Antibody Fv design against a cullin neddylation domain

Target, a cullin neddylation domain-containing protein from Tylenchina (possibly one domain of it): MDLLKLQTAIKSDGENKKEQQEIEQSLEEDRKVVIQAAIVRVMKMRKKLQHNTLITEVVEQVTIRFQPRINLIKKCIDLLMEKEYIKRDEEEKNAYELFLRFSLLLGDVLLGQ

Starting Fv, heavy and light variable domains: VH: EVKLVESEGGLVQPGSSMKFSCTASGFTFELNQMAWVRQVPGKGLEWVANIGILPDDIDYLDSLKSRFIISRDNAKNILYLQMSSLKSEDTATYYCARRSIRQGFPYWGQGTTLTVSS VL: DIVMTQSQKFMSTSVGDRVSVTCKASQNIGNYLAWYQQKPGQSPKALIYSASTRFSGVPDRFTGSGSGTDFTLTINNVQSEDLAYFCQQYKTSKTTFGGGTKLEIK

In silico complex, binder last:
């Protein structure tokens, strides 16, 4: 068998699987952007909000677009804390606060356009 | 179409226990808050309990929390209300409802009647 | 608890009339106010949320107004039925309802 033909066959099959994975990764990244934007909108409005209430309000906002996984919302909360856009409240252990200095930048960056 | 169907009601004696179920369809049950609301014949509506989308996100009417237990089975799309030590004042029509932070109670079941009488 | 008061339990009216059902909250609830209609022997049906926003399929003859503590459901062109109307605050997770207002229609 010609080495070029074998490489072409392997590349064709691998390109289909890679393309499908890239589509799924792009969809997940788009969903993360929507979820993070929703988290920021809720936190701007509330200033301080308990964990369960934040997740519930985010679910209610997002479900008009897609059915969110709760674990993805939790991951997005963790990402926003890691980036120091939100933090846990020192006094109320299950609550979050928004870092005001990042509120405008976060909204512009996460929503795009 | 959103659908909430409560289990059949009954007549029980004071001190008894009763469990209602509510079968949900037409929406993603596990992503929606649920509630029980009751109504004494000819009287107003009284909220009984809420259950959220996260574990332990449960609230009760204070006077009922020692006797009533709300729970949910997300795999079966069923909301439950376990009632114990029943009293005559628990006589009411019980409604299963979907709860929304933004919209209150947008969807209600048909209701099921509990009568507690000697 | 937040007490919701509907001061008129019964209101007499006629088909085609305009009536106003009032609801007062014992403290500021913003616009976290819903209105429900209940026919005899039926479960409540949601009419209005956020004080003034109609649910899909609700006729525009139903109009909600108010904020804070004082709320009104205005019903234009009243139809021939025995109907009850309830307000609800849902600002807190421990939600409460008004006592209801029943229209008596001649």
């Amino acid at each position: 068998m010609d080495l070029l033909k074998l490489q072409t066959a392997i590349k064709s099959d691998g390109e289909n699987k890679k393309e499908q994975q890239e589509i799924e990764q792009s969809l997940e990244e788009d969903r993360k952007v929507v979820i993070q934007a929703a988290i920021v909108r809720v936190m701007k409005m509330r200033k301080k909000l308990q964990h369960n209430t934040l997740i519930t309000e985010v679910v209610e906002q997002v479900t008009i677009r897609f059915q969110p996984r709760i674990n993805l919302i939790k991951k997005c909360i963790d990402l926003l804390m890691e980036k120091e856009y939100i933090k846990r409240d020192e006094e109320e252990k299950n609550a979050y606060e928004l870092f005001l200095r990042f509120s405008l930048l976060l909204g512009d960056v996460l929503l795009g356009q | 179409e959103v659908k909430l169907v409560e289990s059949e009601g009954g007549l029980v004696q004071p001190g008894s226990s009763m469990k209602f179920s509510c079968t949900a369809s037409g929406f993603t049950f596990e992503l929606n808050q649920m509630a029980w609301v009751r109504q004494v014949p000819g009287k107003g509506l009284e909220w009984v309990a809420n259950i959220g989308i996260l574990p332990d996100d449960i609230d009760y009417l204070d006077s009922l929390k020692s006797r009533f237990i709300i729970s949910r089975d997300n795999a079966k799309n069923i909301l439950y209300l376990q009632m114990s030590s029943l009293k005559s004042e628990d006589t009411a029509t019980y409604y299963c409802a979907r709860r929304s932070i933004r919209q209150g109670f947008p969807y209600w079941g048909q209701g099921t009647t509990l009568t507690v009488s000697s | 608890d937040i007490v919701m008061t509907q001061s008129q339990k019964f209101m007499s009216t006629s088909v085609g009339d305009r009536v106003s059902v009032t609801c007062k909250a014992s403290q500021n609830i913003g616009n976290y106010l819903a209105w429900y209609q209940q026919k005899p022997g039926q479960s409540p049906k949601a009419l209005i949320y956020s004080a003034s926003t109609r649910f899909s399929g609700v006729p525009d003859r139903f109009t909600g107004s108010g904020s804070g503590t004082d709320f009104t459901l205005t019903i234009n062109n009243v139809q021939s039925e025995d109907l009850a109307y309830f307000c609800q605050q849902y600002k807190t997770s421990k939600t409460t309802f008004g006592g209801g207002t029943k229209l008596e229609i001649k």

Binder residues carry the prefix H: (heavy) or L: (light) and are numbered sequentially along each chain, while target residues have no prefix. The structures and all effects on binding were computed, and none was measured.

The site was mostly helical, with an adjoining loop holding Gln67 and Pro68. At the start, H:Leu31 of CDR-H1 and H:Ile53 and H:Leu54 of CDR-H2 covered a hydrophobic patch formed by Ile55, Val59 and Ile70. CDR-H3 lay against Thr56 and the acidic Glu57 and Glu60. Glu60 accepted hydrogen bonds from H:Gln33, H:Ser100 and the CDR-H3 backbone, and formed a salt bridge with H:Arg102.

Step 1. H:T28N in CDR-H1 and H:I101N in CDR-H3 together strengthened the modelled interaction and were carried forward. H:Asn28 hydrogen-bonded to Gln67, as the threonine had. H:Ile101 had rested on Thr56 and Glu57. The asparagine gave up Thr56 but added a hydrogen bond to Glu57, and the backbone bond to Glu60 remained. An amide plausibly suits a neighbouring carboxylate better than a hydrocarbon does, though neither mutation was tested alone.

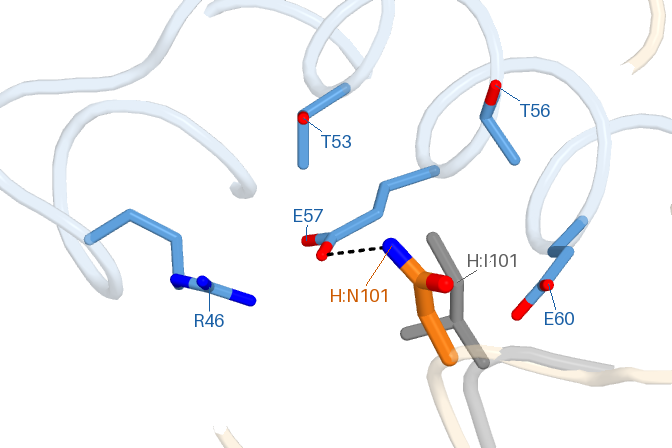
H:I101N near Thr56, Glu57 and Glu60, with the old side chain gray, the new one orange and target residues blue. Here and below, any dashes link polar atoms that lie close in one sampled model; some don't hold up in repeat predictions, and the text doesn't count them.

Step 2. H:L54Y was predicted to weaken binding and was dropped. The CDR-H2 leucine had packed against Asn52, Ile55 and Ile70, whereas the tyrosine reached only Asn52. Next door, H:Ile53 lost Val59, which suggests that the ring fitted poorly and disturbed the loop's seating on the hydrophobic patch.

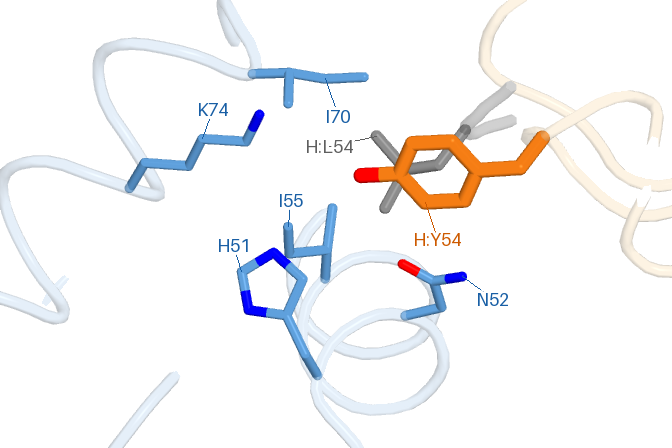
H:L54Y with Asn52, Ile55 and Ile70.

Step 3. H:I53L left predicted affinity about the same, and the running best was retained. Leucine covered Val59 and Ile70 just as its isomer had. H:Leu54 lost touch with Ile55 and Ile70, and the contacts do not explain why this carried no clear cost.

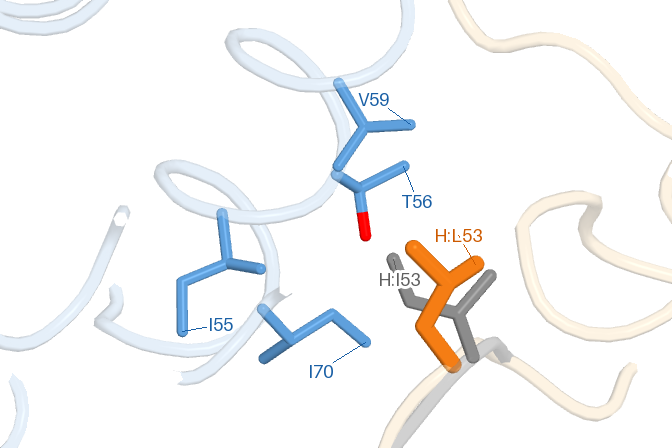
H:I53L beside Ile55, Val59 and Ile70.

Step 4. With H:N101Y, predicted affinity fell, so the asparagine stayed. The tyrosine spread over Thr53, Thr56, Glu57 and Glu60 and preserved the backbone bond to Glu60, but the hydrogen bond to Glu57 disappeared. Broader packing apparently did not make up for a well-placed amide on this polar surface.

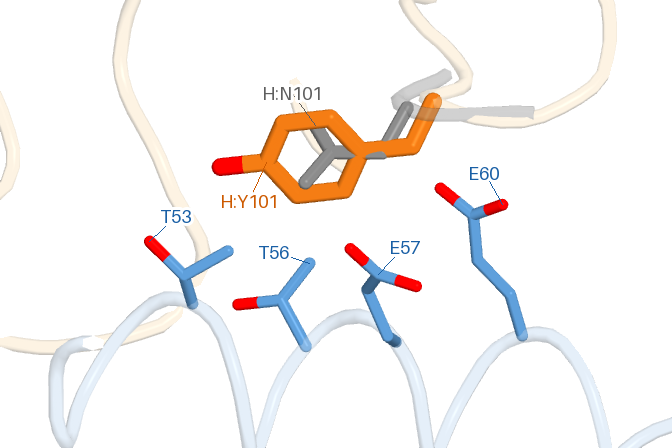
H:N101Y with Thr53, Thr56, Glu57 and Glu60.

Step 5. H:N101R made the modelled interaction much weaker and was discarded. The arginine replaced the hydrogen bond to Glu57 with a salt bridge, touched Thr53 and kept the backbone bond to Glu60. These contacts look favorable and do not account for the loss. A long, charged side chain may be costly to order and desolvate here.

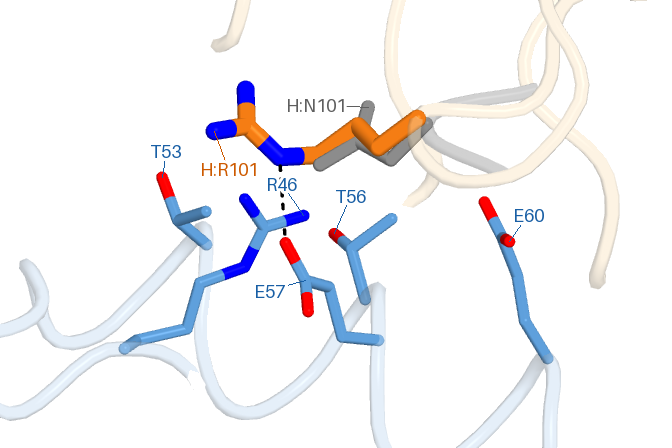
H:N101R among Arg46, Thr53, Glu57 and Glu60.

Step 6. H:L54W was predicted to be very harmful and was not kept. The tryptophan still packed on Asn52 and Ile55, and it gained hydrogen bonds to Thr56 and the Asn52 backbone. However, it lost Ile70, and H:Ile53 again came away from Val59. Both aromatic replacements thus seemed too bulky to let the neighbouring residue sit properly.

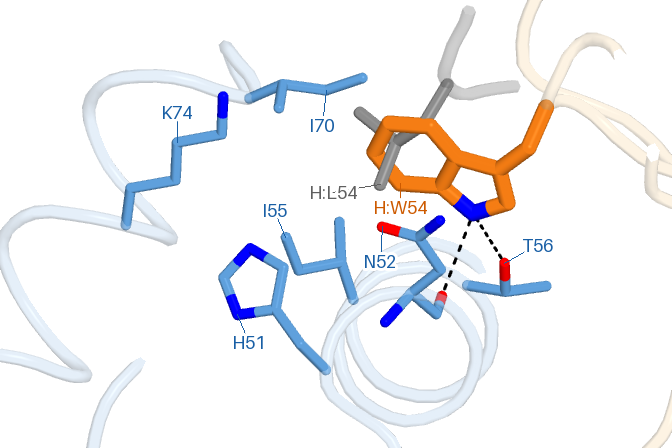
H:L54W with Asn52, Ile55, Thr56 and Ile70.

Step 7. Predicted affinity dropped sharply with H:I53T, which was rejected. The isoleucine had lain on Val59 and Ile70, but the mutant could not be placed reliably on the target, so its contacts are unknown. Threonine is shorter and more polar, and probably covered the hydrophobic patch poorly.

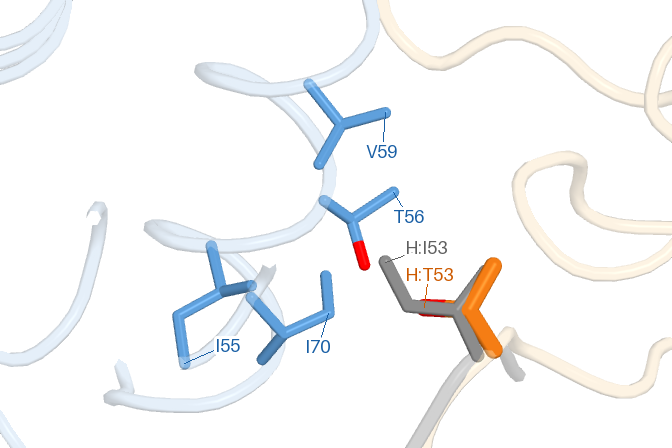
H:I53T near Val59 and Ile70.

Step 8. H:R102F was predicted to strengthen binding and gave a new running best. By this stage the CDR-H3 arginine no longer showed its original salt bridge and held Glu60 only through the backbone. The phenylalanine lost that bond but packed against Met45, Glu57, Glu60 and Gln61. Methionine and the methylene groups of glutamate and glutamine can form a good bed for a ring, which likely explains the gain.

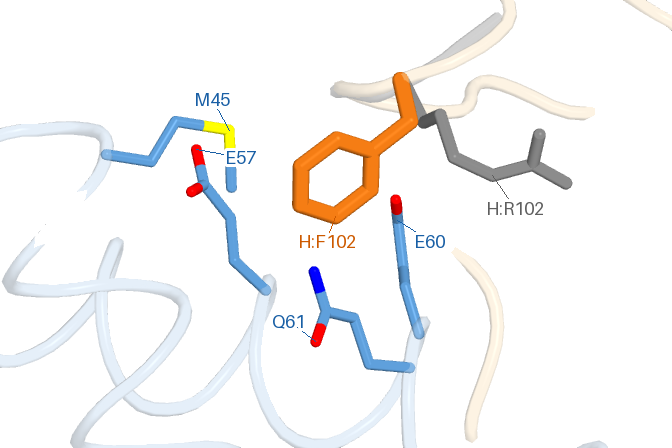
H:R102F with Met45, Glu57, Glu60 and Gln61.

Step 9. Combining H:N101T with L:Y32L in CDR-L1 greatly weakened the modelled interaction, and neither was kept. In the running best, H:Asn101 bonded to Glu57, while L:Tyr32 packed against Arg46 and hydrogen-bonded to it. The double mutant had no dependable binding geometry. Losing either polar contact could have mattered, and the two effects could not be separated.

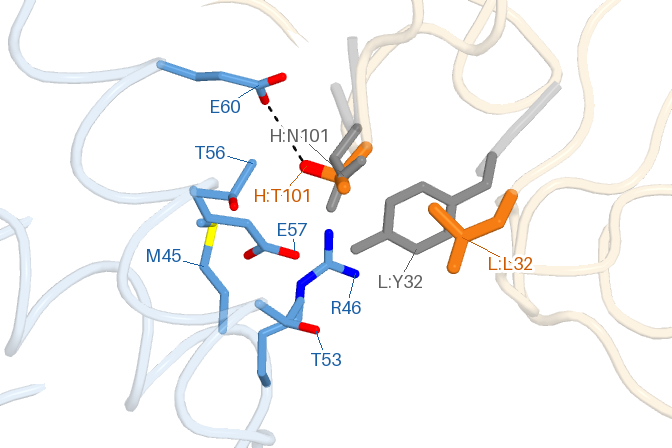
H:N101T and L:Y32L with Arg46, Glu57 and Glu60.

Step 10. L:F55H in CDR-L2 was predicted to be harmless but brought no clear gain, so it was left out. Neither phenylalanine nor histidine touched the target consistently, as expected for a position outside the interface.

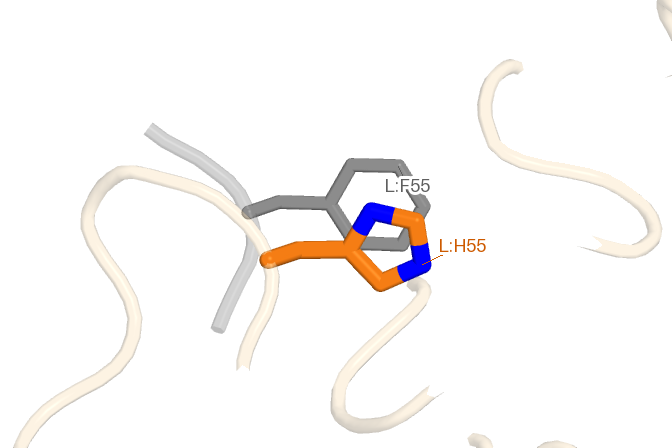
L:F55H, with no target residue close enough to be drawn.

Step 11. The modelled interaction got weaker with H:F102G, and the running best stood. Glycine regained the backbone bond to Glu60 but had no side chain to lay against Met45, Glu57, Glu60 and Gln61. The ring's packing appeared to be worth more than that bond.

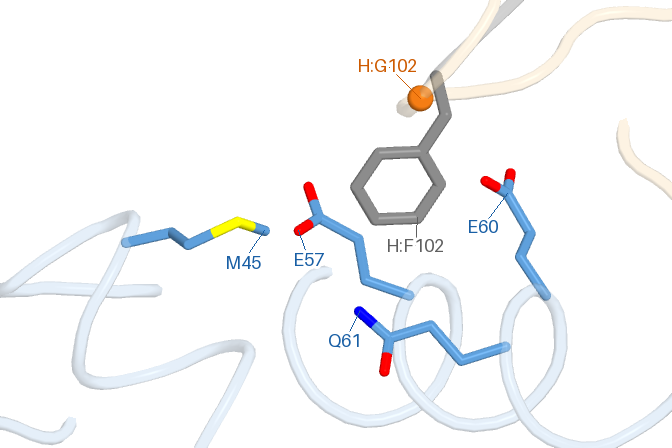
H:F102G beside Met45, Glu57, Glu60 and Gln61.

Step 12. H:L31T, H:D57Y, H:N101G and H:F102I together caused a large fall in predicted affinity and were discarded. Beforehand, H:Leu31 had packed on Val59 and Gln67, and H:Asp57 in CDR-H2 had only grazed Thr56. The set also removed the amide that bonded to Glu57 and the ring that lay on Met45. No trustworthy complex emerged, and the loss could not be assigned to any single mutation.

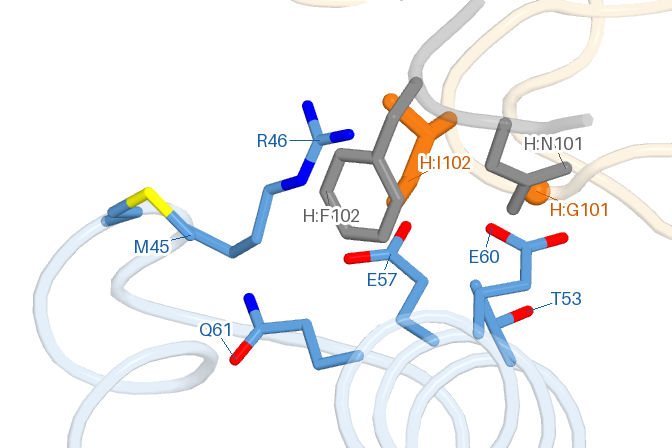
H:F102I and H:N101G with Met45, Glu57, Glu60 and Gln61.

Step 13. H:I53S with H:S100N was predicted to weaken binding severely, and the pair was dropped. H:Ile53 had rested on Val59, whereas the serine made no lasting contact. In CDR-H3, H:Asn100 lay against Glu60 without the hydrogen bond that H:Ser100 had made. The result echoed step 7, where a small polar residue also occupied H:53, although the second mutation may have contributed.

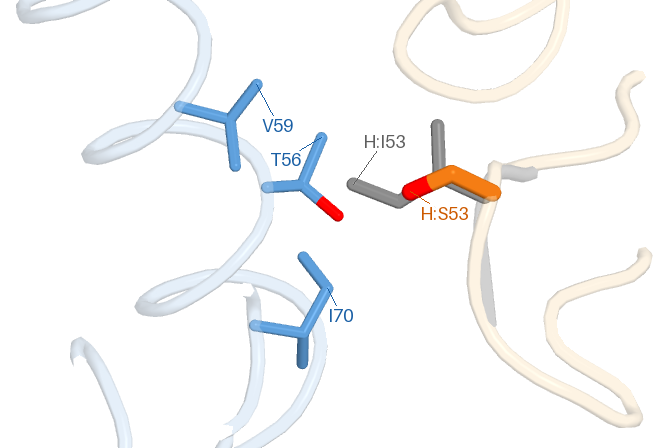
H:I53S near Thr56, Val59 and Ile70.

Step 14. H:F102L lowered predicted affinity, so the phenylalanine remained. Leucine packed on Glu60 and restored the backbone bond to it, but missed Met45, Glu57 and Gln61. Hydrophobicity alone seemed insufficient, and the reach and flat face of the ring were probably what counted.

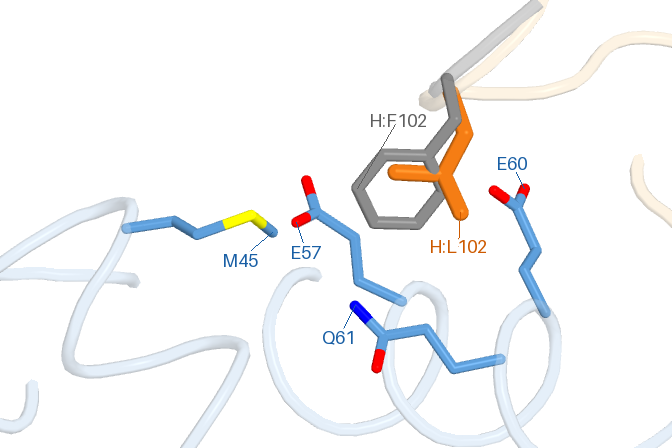
H:F102L with Met45, Glu57, Glu60 and Gln61.

Step 15. H:N32H, H:I53L, H:S100N and L:Y32D were jointly predicted to be helpful and became part of the running best. H:Leu53 covered Thr56, Val59 and Ile70, where the isoleucine had by then held only Val59. H:Asn100 again traded the serine's hydrogen bond for packing on Glu60. L:Asp32 only brushed Arg46, giving up the tyrosine's hydrogen bond and packing, though the opposite charges may have attracted. H:32, in CDR-H1, had no stable target contact before or after. Wider coverage of the patch may have helped, but H:I53L alone had been neutral in step 3, so no single mutation can be credited.

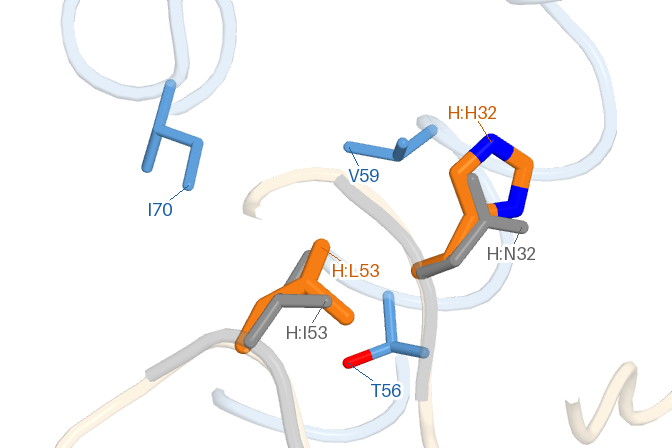
H:I53L and H:N32H with Thr56, Val59 and Ile70.

Step 16. H:N101Y, now in the updated running best, was again predicted to weaken binding and was not kept. As in step 4, the tyrosine packed on Thr53, Thr56, Glu57 and Glu60 and retained the backbone bond, but lost the hydrogen bond to Glu57. The preference for asparagine therefore held in both backgrounds.

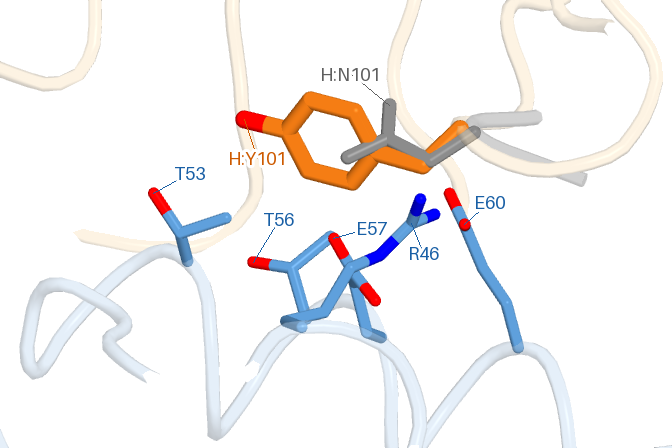
H:N101Y among Thr53, Thr56, Glu57 and Glu60.

The best design overall came from step 15 and carried H:T28N, H:N32H, H:I53L, H:S100N, H:I101N, H:R102F and L:Y32D. Its interface was modelled with confidence, and its predicted binding was far stronger than that of the starting Fv.

Final sequence: VH: EVKLVESEGGLVQPGSSMKFSCTASGFNFELHQMAWVRQVPGKGLEWVANIGLLPDDIDYLDSLKSRFIISRDNAKNILYLQMSSLKSEDTATYYCARRNNFQGFPYWGQGTTLTVSS VL: DIVMTQSQKFMSTSVGDRVSVTCKASQNIGNDLAWYQQKPGQSPKALIYSASTRFSGVPDRFTGSGSGTDFTLTINNVQSEDLAYFCQQYKTSKTTFGGGTKLEIK

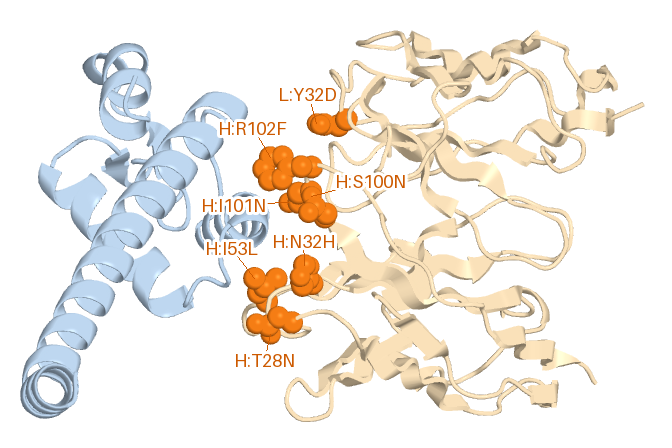
The final complex, with the target pale blue, the binder pale orange and the side chains that differ from the start as orange spheres.

For this target, the predictions favored an interface carried by the heavy chain. The Ile55, Val59 and Ile70 patch was best met by medium-sized aliphatic residues: leucine or isoleucine at H:53 and leucine at H:54, alongside H:Leu31. In CDR-H3, they favored asparagine at H:101, bonding to Glu57 by its side chain and to Glu60 by its backbone, and phenylalanine at H:102, reaching Met45 and Gln61. Hydrogen bonds from H:28 to Gln67 and from H:Gln33 to Glu60 persisted, though their worth was never isolated.

The predictions argued against small polar residues at H:53, large aromatics at H:54, tyrosine or arginine at H:101, and glycine or leucine at H:102. Despite the nearby glutamates, arginine was not the preferred residue at either H:101 or H:102, and fit appeared to matter more than opposite charge.